The starting design is a 65-residue helical minibinder that rests against strands, a loop and a helix of its target, a dinitrogenase iron-molybdenum cofactor biosynthesis domain-containing protein from Nautiliaceae.

Target sequence: MRVVIPTNTPDGLMAKRGAHFGKAPFYVIVDIENGEIKDVSFTENPGHSGGACGSAVMNIKNLGADALIVSGIGPNPLMGFKQEGIKVYFDDSATVEESVKKLIDGKLQELDVNHACSHHKY

Starting binder sequence: NRRPIDRRQMRRIVRQVYRETGGRHALRIYREAIARYRAANAAEERPVSPAALNQHFWGVLRRLR

The binder's second helix places Ala26 and Leu27 on target Ile37, Tyr30 on target Leu13 and Met14, and Arg31 beside target Glu97. Its third helix sets Pro50, Ala51 and Asn54 along the target loop from Pro10 to Met14, and Trp58 and Arg62 along the target strand from Glu36 to Val40. All structures and outcomes here are a model's predictions, plausible but never measured.

## Round 1: Leu61Tyr

Is Leu61Tyr on the binder a gain, a loss or a wash? It is a predicted gain over the starting design. Leu61, in the third helix, has no steady target contact, and tyrosine only grazes target Ile37 and Lys38. Elsewhere, binder His25 now packs against target Glu36 and hydrogen-bonds to it through its side chain instead of its backbone, so the benefit may be indirect. This variant becomes the baseline, the design on which further edits are made.

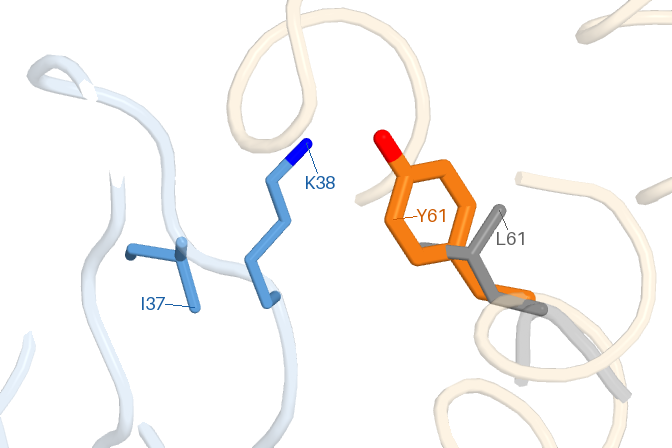
Leu61Tyr beside target Ile37 and Lys38, with the old side chain gray, the new one orange and target residues blue. Each close-up shows one of several predicted models, with close polar atoms joined by dashes; only those that persist from model to model count as bonds in the text.

## Round 2: Tyr30Leu

What would you expect from Tyr30Leu? Expect much weaker binding. In the baseline, Tyr30 reaches from the second helix to target Leu13; with leucine, the model cannot place the binder reliably. Leucine is hydrophobic but shorter and branched, which suggests that this spot needs more than a greasy side chain. Tyr30 stays.

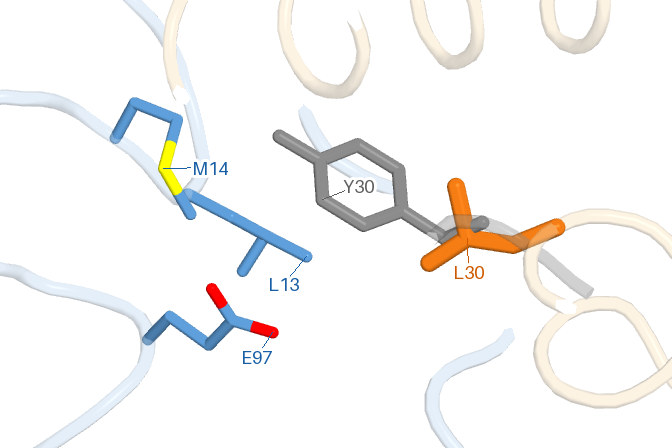
Tyr30Leu with target Leu13, Met14 and Glu97.

## Round 3: Tyr30Ser

Would you agree that Tyr30Ser makes a better binder than the baseline? Disagree: it is predicted to bind far worse. Again no dependable pose emerges. Serine has a hydroxyl but lacks the bulk to cover target Leu13, so a hydroxyl alone seems a poor substitute for tyrosine. The edit is dropped.

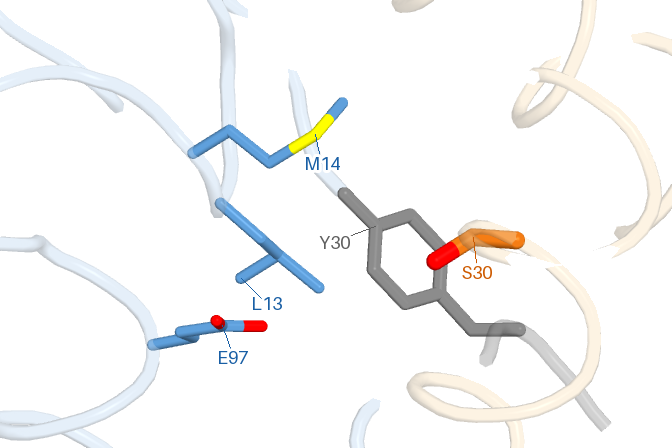
Tyr30Ser with target Leu13, Met14 and Glu97.

## Round 4: Pro50Gly

Could you check whether the Pro50Gly version beats the baseline? No, it is a poorer binder in the model. Pro50, in the third helix, lies against target Asp11 and Met14, which glycine hardly reaches. Removing the ring probably costs both packing surface and backbone rigidity. Proline is retained.

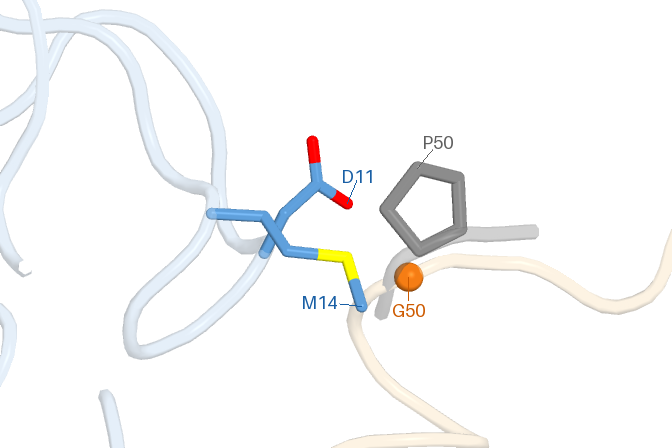
Pro50Gly next to target Asp11 and Met14.

## Round 5: Arg65Gln

What is the predicted effect of Arg65Gln on binding? Improvement. The binder's terminal arginine leans on target Lys38 and hydrogen-bonds to its backbone, but brings two positive charges together. Glutamine keeps both contacts, removes the like charge and adds a hydrogen bond to the lysine side chain, which plausibly explains the gain. It joins Tyr61 in the baseline.

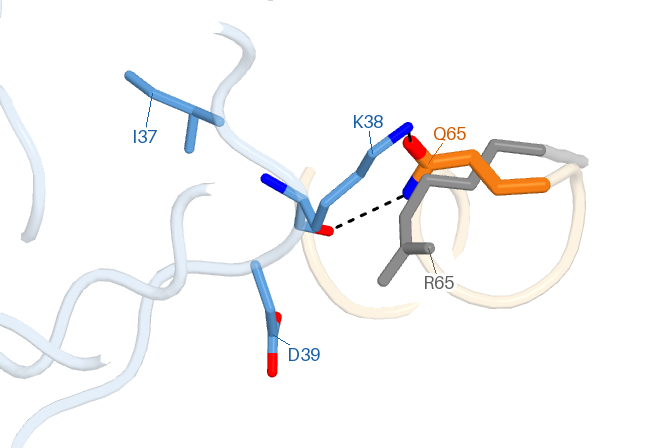
Arg65Gln with target Ile37, Lys38 and Asp39.

## Round 6: His25Asn

Is His25Asn likely to strengthen binding? No, it is predicted to be about neutral. His25, in a binder loop, hydrogen-bonds to target Glu36, whereas asparagine only brushes it. That bond appears to be worth little, perhaps because water can replace it. The baseline is unchanged.

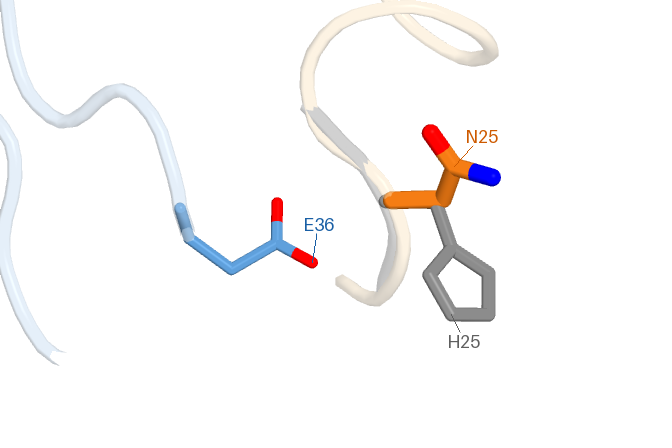
His25Asn near target Glu36.

## Round 7: Trp58Leu

A quick check on Trp58Leu: gain, loss or wash? The model predicts a large loss. From the third helix, Trp58 spans target Leu13 in the loop and Ile37, Lys38, Asp39 and Val40 in the strand. The leucine variant has no trustworthy placement, probably because a smaller side chain cannot bridge the surface that the broad indole ring covers. Trp58 stays.

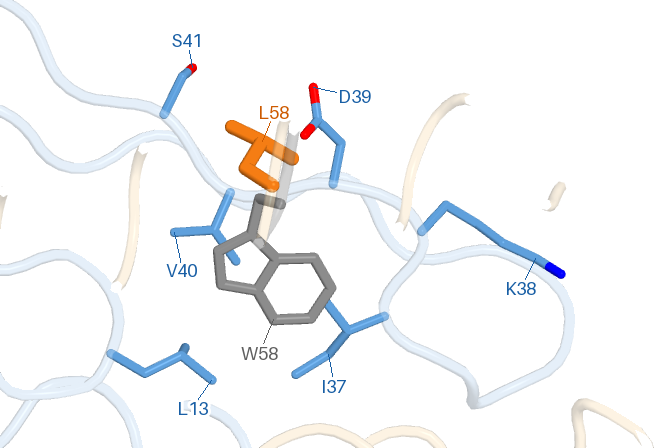
Trp58Leu laid onto the baseline pose, with target Leu13 and Ile37 through Ser41.

## Round 8: Arg62Glu

What should happen if the binder carries Arg62Glu? Expect binding to weaken sharply. Arg62, in the third helix, lies against target Asp39 and forms a salt bridge with it. With glutamate, the model is unsure where the binder sits. In the old pose two acids would face each other, so repulsion in place of attraction is the likely cause. The edit is discarded.

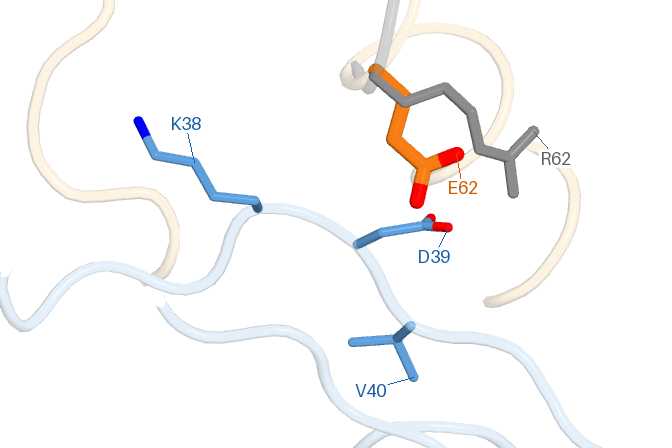
Arg62Glu laid onto the baseline pose, with target Lys38, Asp39 and Val40.

## Round 9: Arg31His

Suppose someone claims that Arg31His improves on the baseline: agree or disagree? Agree, it is modelled to bind better. This second-helix position trades a salt bridge with target Glu97 for a hydrogen bond, and binder Leu27 gains packing against target Lys101. The shorter, largely neutral histidine may suit a patch where an acid and a base are neighbours. His31 is carried forward with Tyr61 and Gln65.

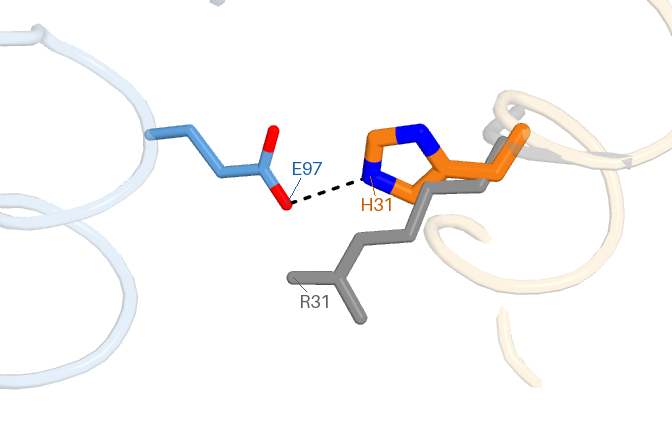
Arg31His beside target Glu97.

## Round 10: Ala26Ser

Could you tell me whether the Ala26Ser version is the better binder? No, it is predicted to be on par with the baseline. Both residues bond to target Glu36 through their own backbone. Serine adds hydrogen bonds to Glu36 and the backbone of target Ile37, but gives up alanine's packing on Ile37. The exchange seems to cancel out, and Ala26 remains in the second helix.

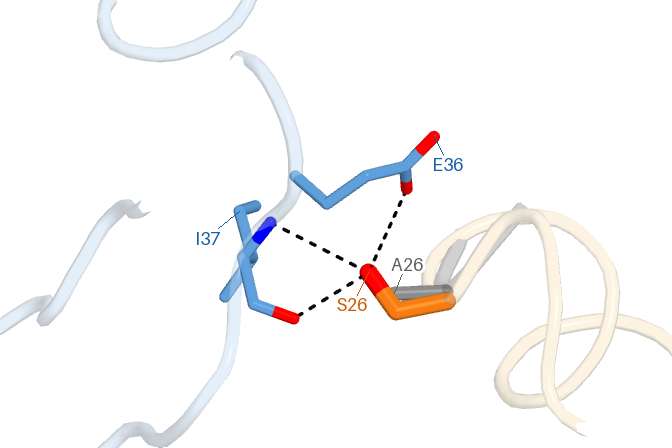
Ala26Ser with target Glu36 and Ile37.

## Round 11: His31Glu

Which verdict describes the computed effect of His31Glu on binding? Decline. Glutamate forms a salt bridge with target Lys101, but loses histidine's hydrogen bond to target Glu97 and puts a negative charge beside that acid. The cost apparently outweighs the new pairing, so the baseline keeps His31.

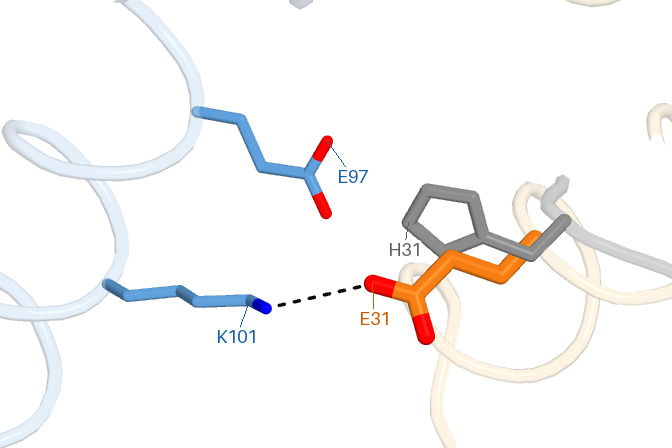
His31Glu with target Glu97 and Lys101.

## Round 12: Asn54Asp

Is Asn54Asp likely to tighten binding? No, the prediction is roughly neutral. Asn54, in the third helix, hydrogen-bonds to the target backbone at Asp11 and Leu13. Aspartate, lacking the amide donor, keeps only the Leu13 bond, though it still rests on target Asp11 and Gly12. Binder Ile34 also loses contact with target Met14. The contacts do not explain why these losses cost so little. Asn54 stays.

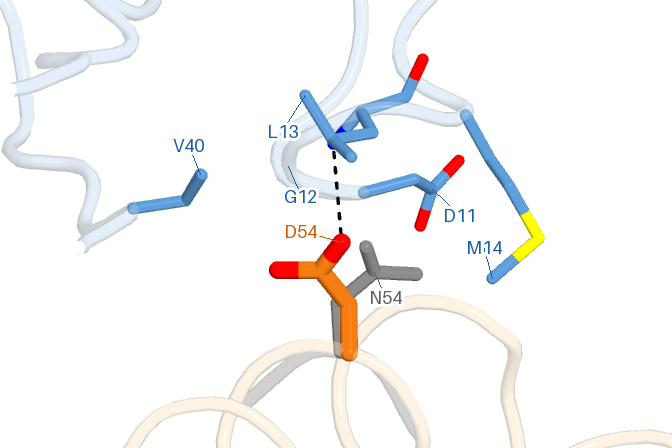
Asn54Asp with target Asp11, Gly12, Leu13, Met14 and Val40.

## Round 13: Pro50Arg

Does Pro50Arg come out as a gain, a loss or a wash? It is a heavy predicted loss. Proline fits against target Asp11 and Met14, while the arginine variant finds no convincing pose. Although arginine could in principle pair with Asp11, this result and the glycine one suggest that proline's compact, rigid ring matters more. The edit is set aside.

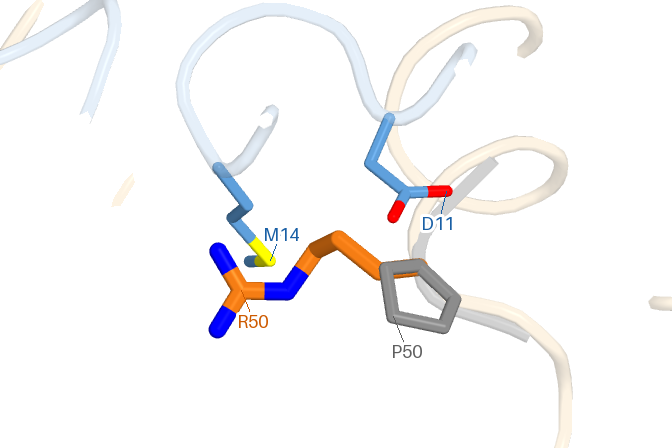
Pro50Arg laid onto the baseline pose, with target Asp11 and Met14.

## Round 14: His56Leu

What would you anticipate from His56Leu? Expect weaker binding. Neither residue makes a lasting target contact from this third-helix position, so the interface offers no explanation. An effect on the binder's own fold is possible. His56 is kept.

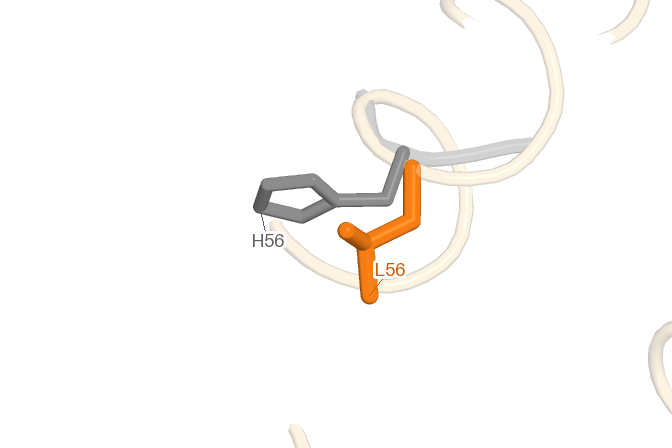
His56Leu, with no target residue close enough to be drawn.

## Round 15: Val60Thr

Is it fair to claim that Val60Thr binds better than the baseline? No, the two are computed to be about equal. Neither side chain engages the target steadily, and threonine's similar size and branching may let the third helix absorb the change. Val60 remains.

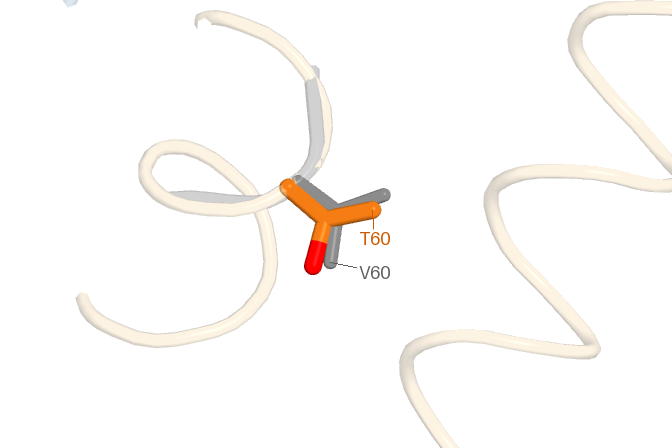
Val60Thr, with no target residue near enough to show.

## Round 16: His25Asn

With His31 now in the baseline, could you check whether His25Asn gives a better binder? No, they are on par in the model. By now His25 itself only skims target Glu36, as does asparagine, so there seems little to gain or lose. The edit is not adopted.

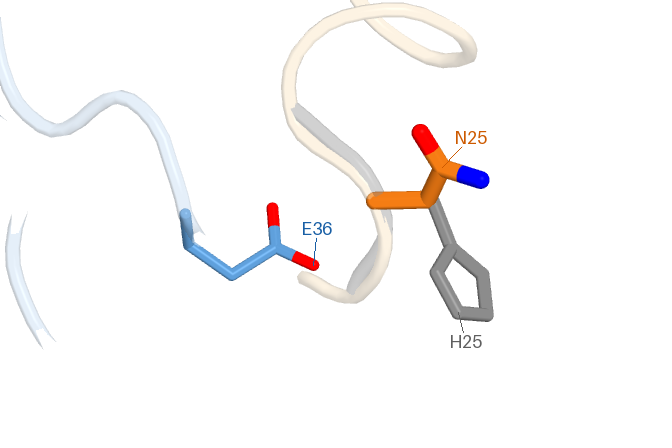
His25Asn beside target Glu36.

## Round 17: Tyr30Phe

What verdict sums up the predicted consequence of Tyr30Phe? Decline. Phenylalanine keeps the contact with target Leu13 and adds one with Met14, so lost packing does not explain the result. The setback is milder than with leucine or serine, suggesting that the ring does much of the work and the hydroxyl contributes in a way the contacts do not reveal. Tyr30 stays.

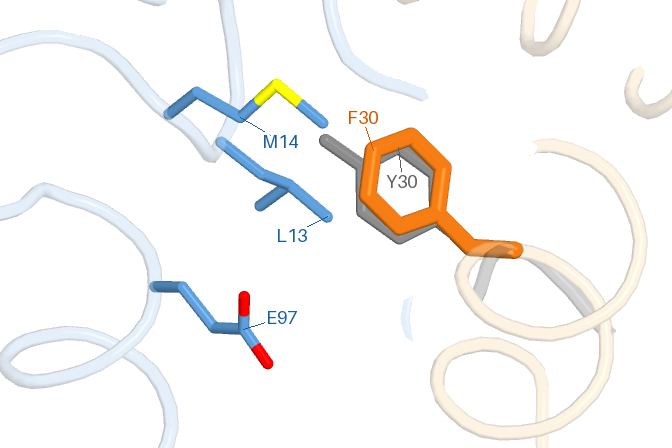
Tyr30Phe with target Leu13, Met14 and Glu97.

## What does this target want from a binder?

The best design carries Arg31His/Leu61Tyr/Arg65Gln. It is predicted to bind far better than the starting design, and its interface is modelled with confidence.

Final binder sequence: NRRPIDRRQMRRIVRQVYRETGGRHALRIYHEAIARYRAANAAEERPVSPAALNQHFWGVYRRLQ

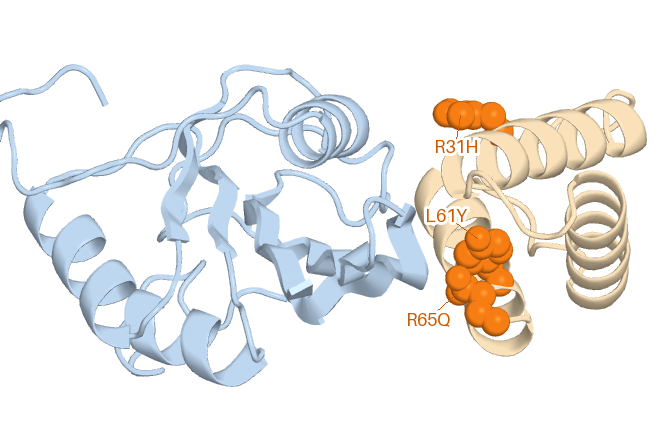
The whole final complex, with the target pale blue, the binder pale orange and the side chains changed by Arg31His/Leu61Tyr/Arg65Gln as orange spheres.

The predictions favor four binder anchors: a broad tryptophan at 58 across the target's strand and Leu13, tyrosine at 30 against that same leucine, a compact proline at 50 on target Asp11 and Met14, and a positive arginine at 62 opposite target Asp39. Around them, they favor largely neutral hydrogen-bonding side chains over arginine in two places: histidine at 31 by target Glu97, and glutamine at 65 by target Lys38. Tyrosine at 61 and histidine at 56 both fare better than leucine, despite little or no target contact.

Binder positions 25, 26, 54 and 60 tolerate the modest edits tried, and an extra hydrogen bond or salt bridge is no guarantee of a predicted gain. The predictions argue against shrinking the aromatic anchors, replacing Pro50, or placing like charges beside target Lys38, Asp39 or Glu97.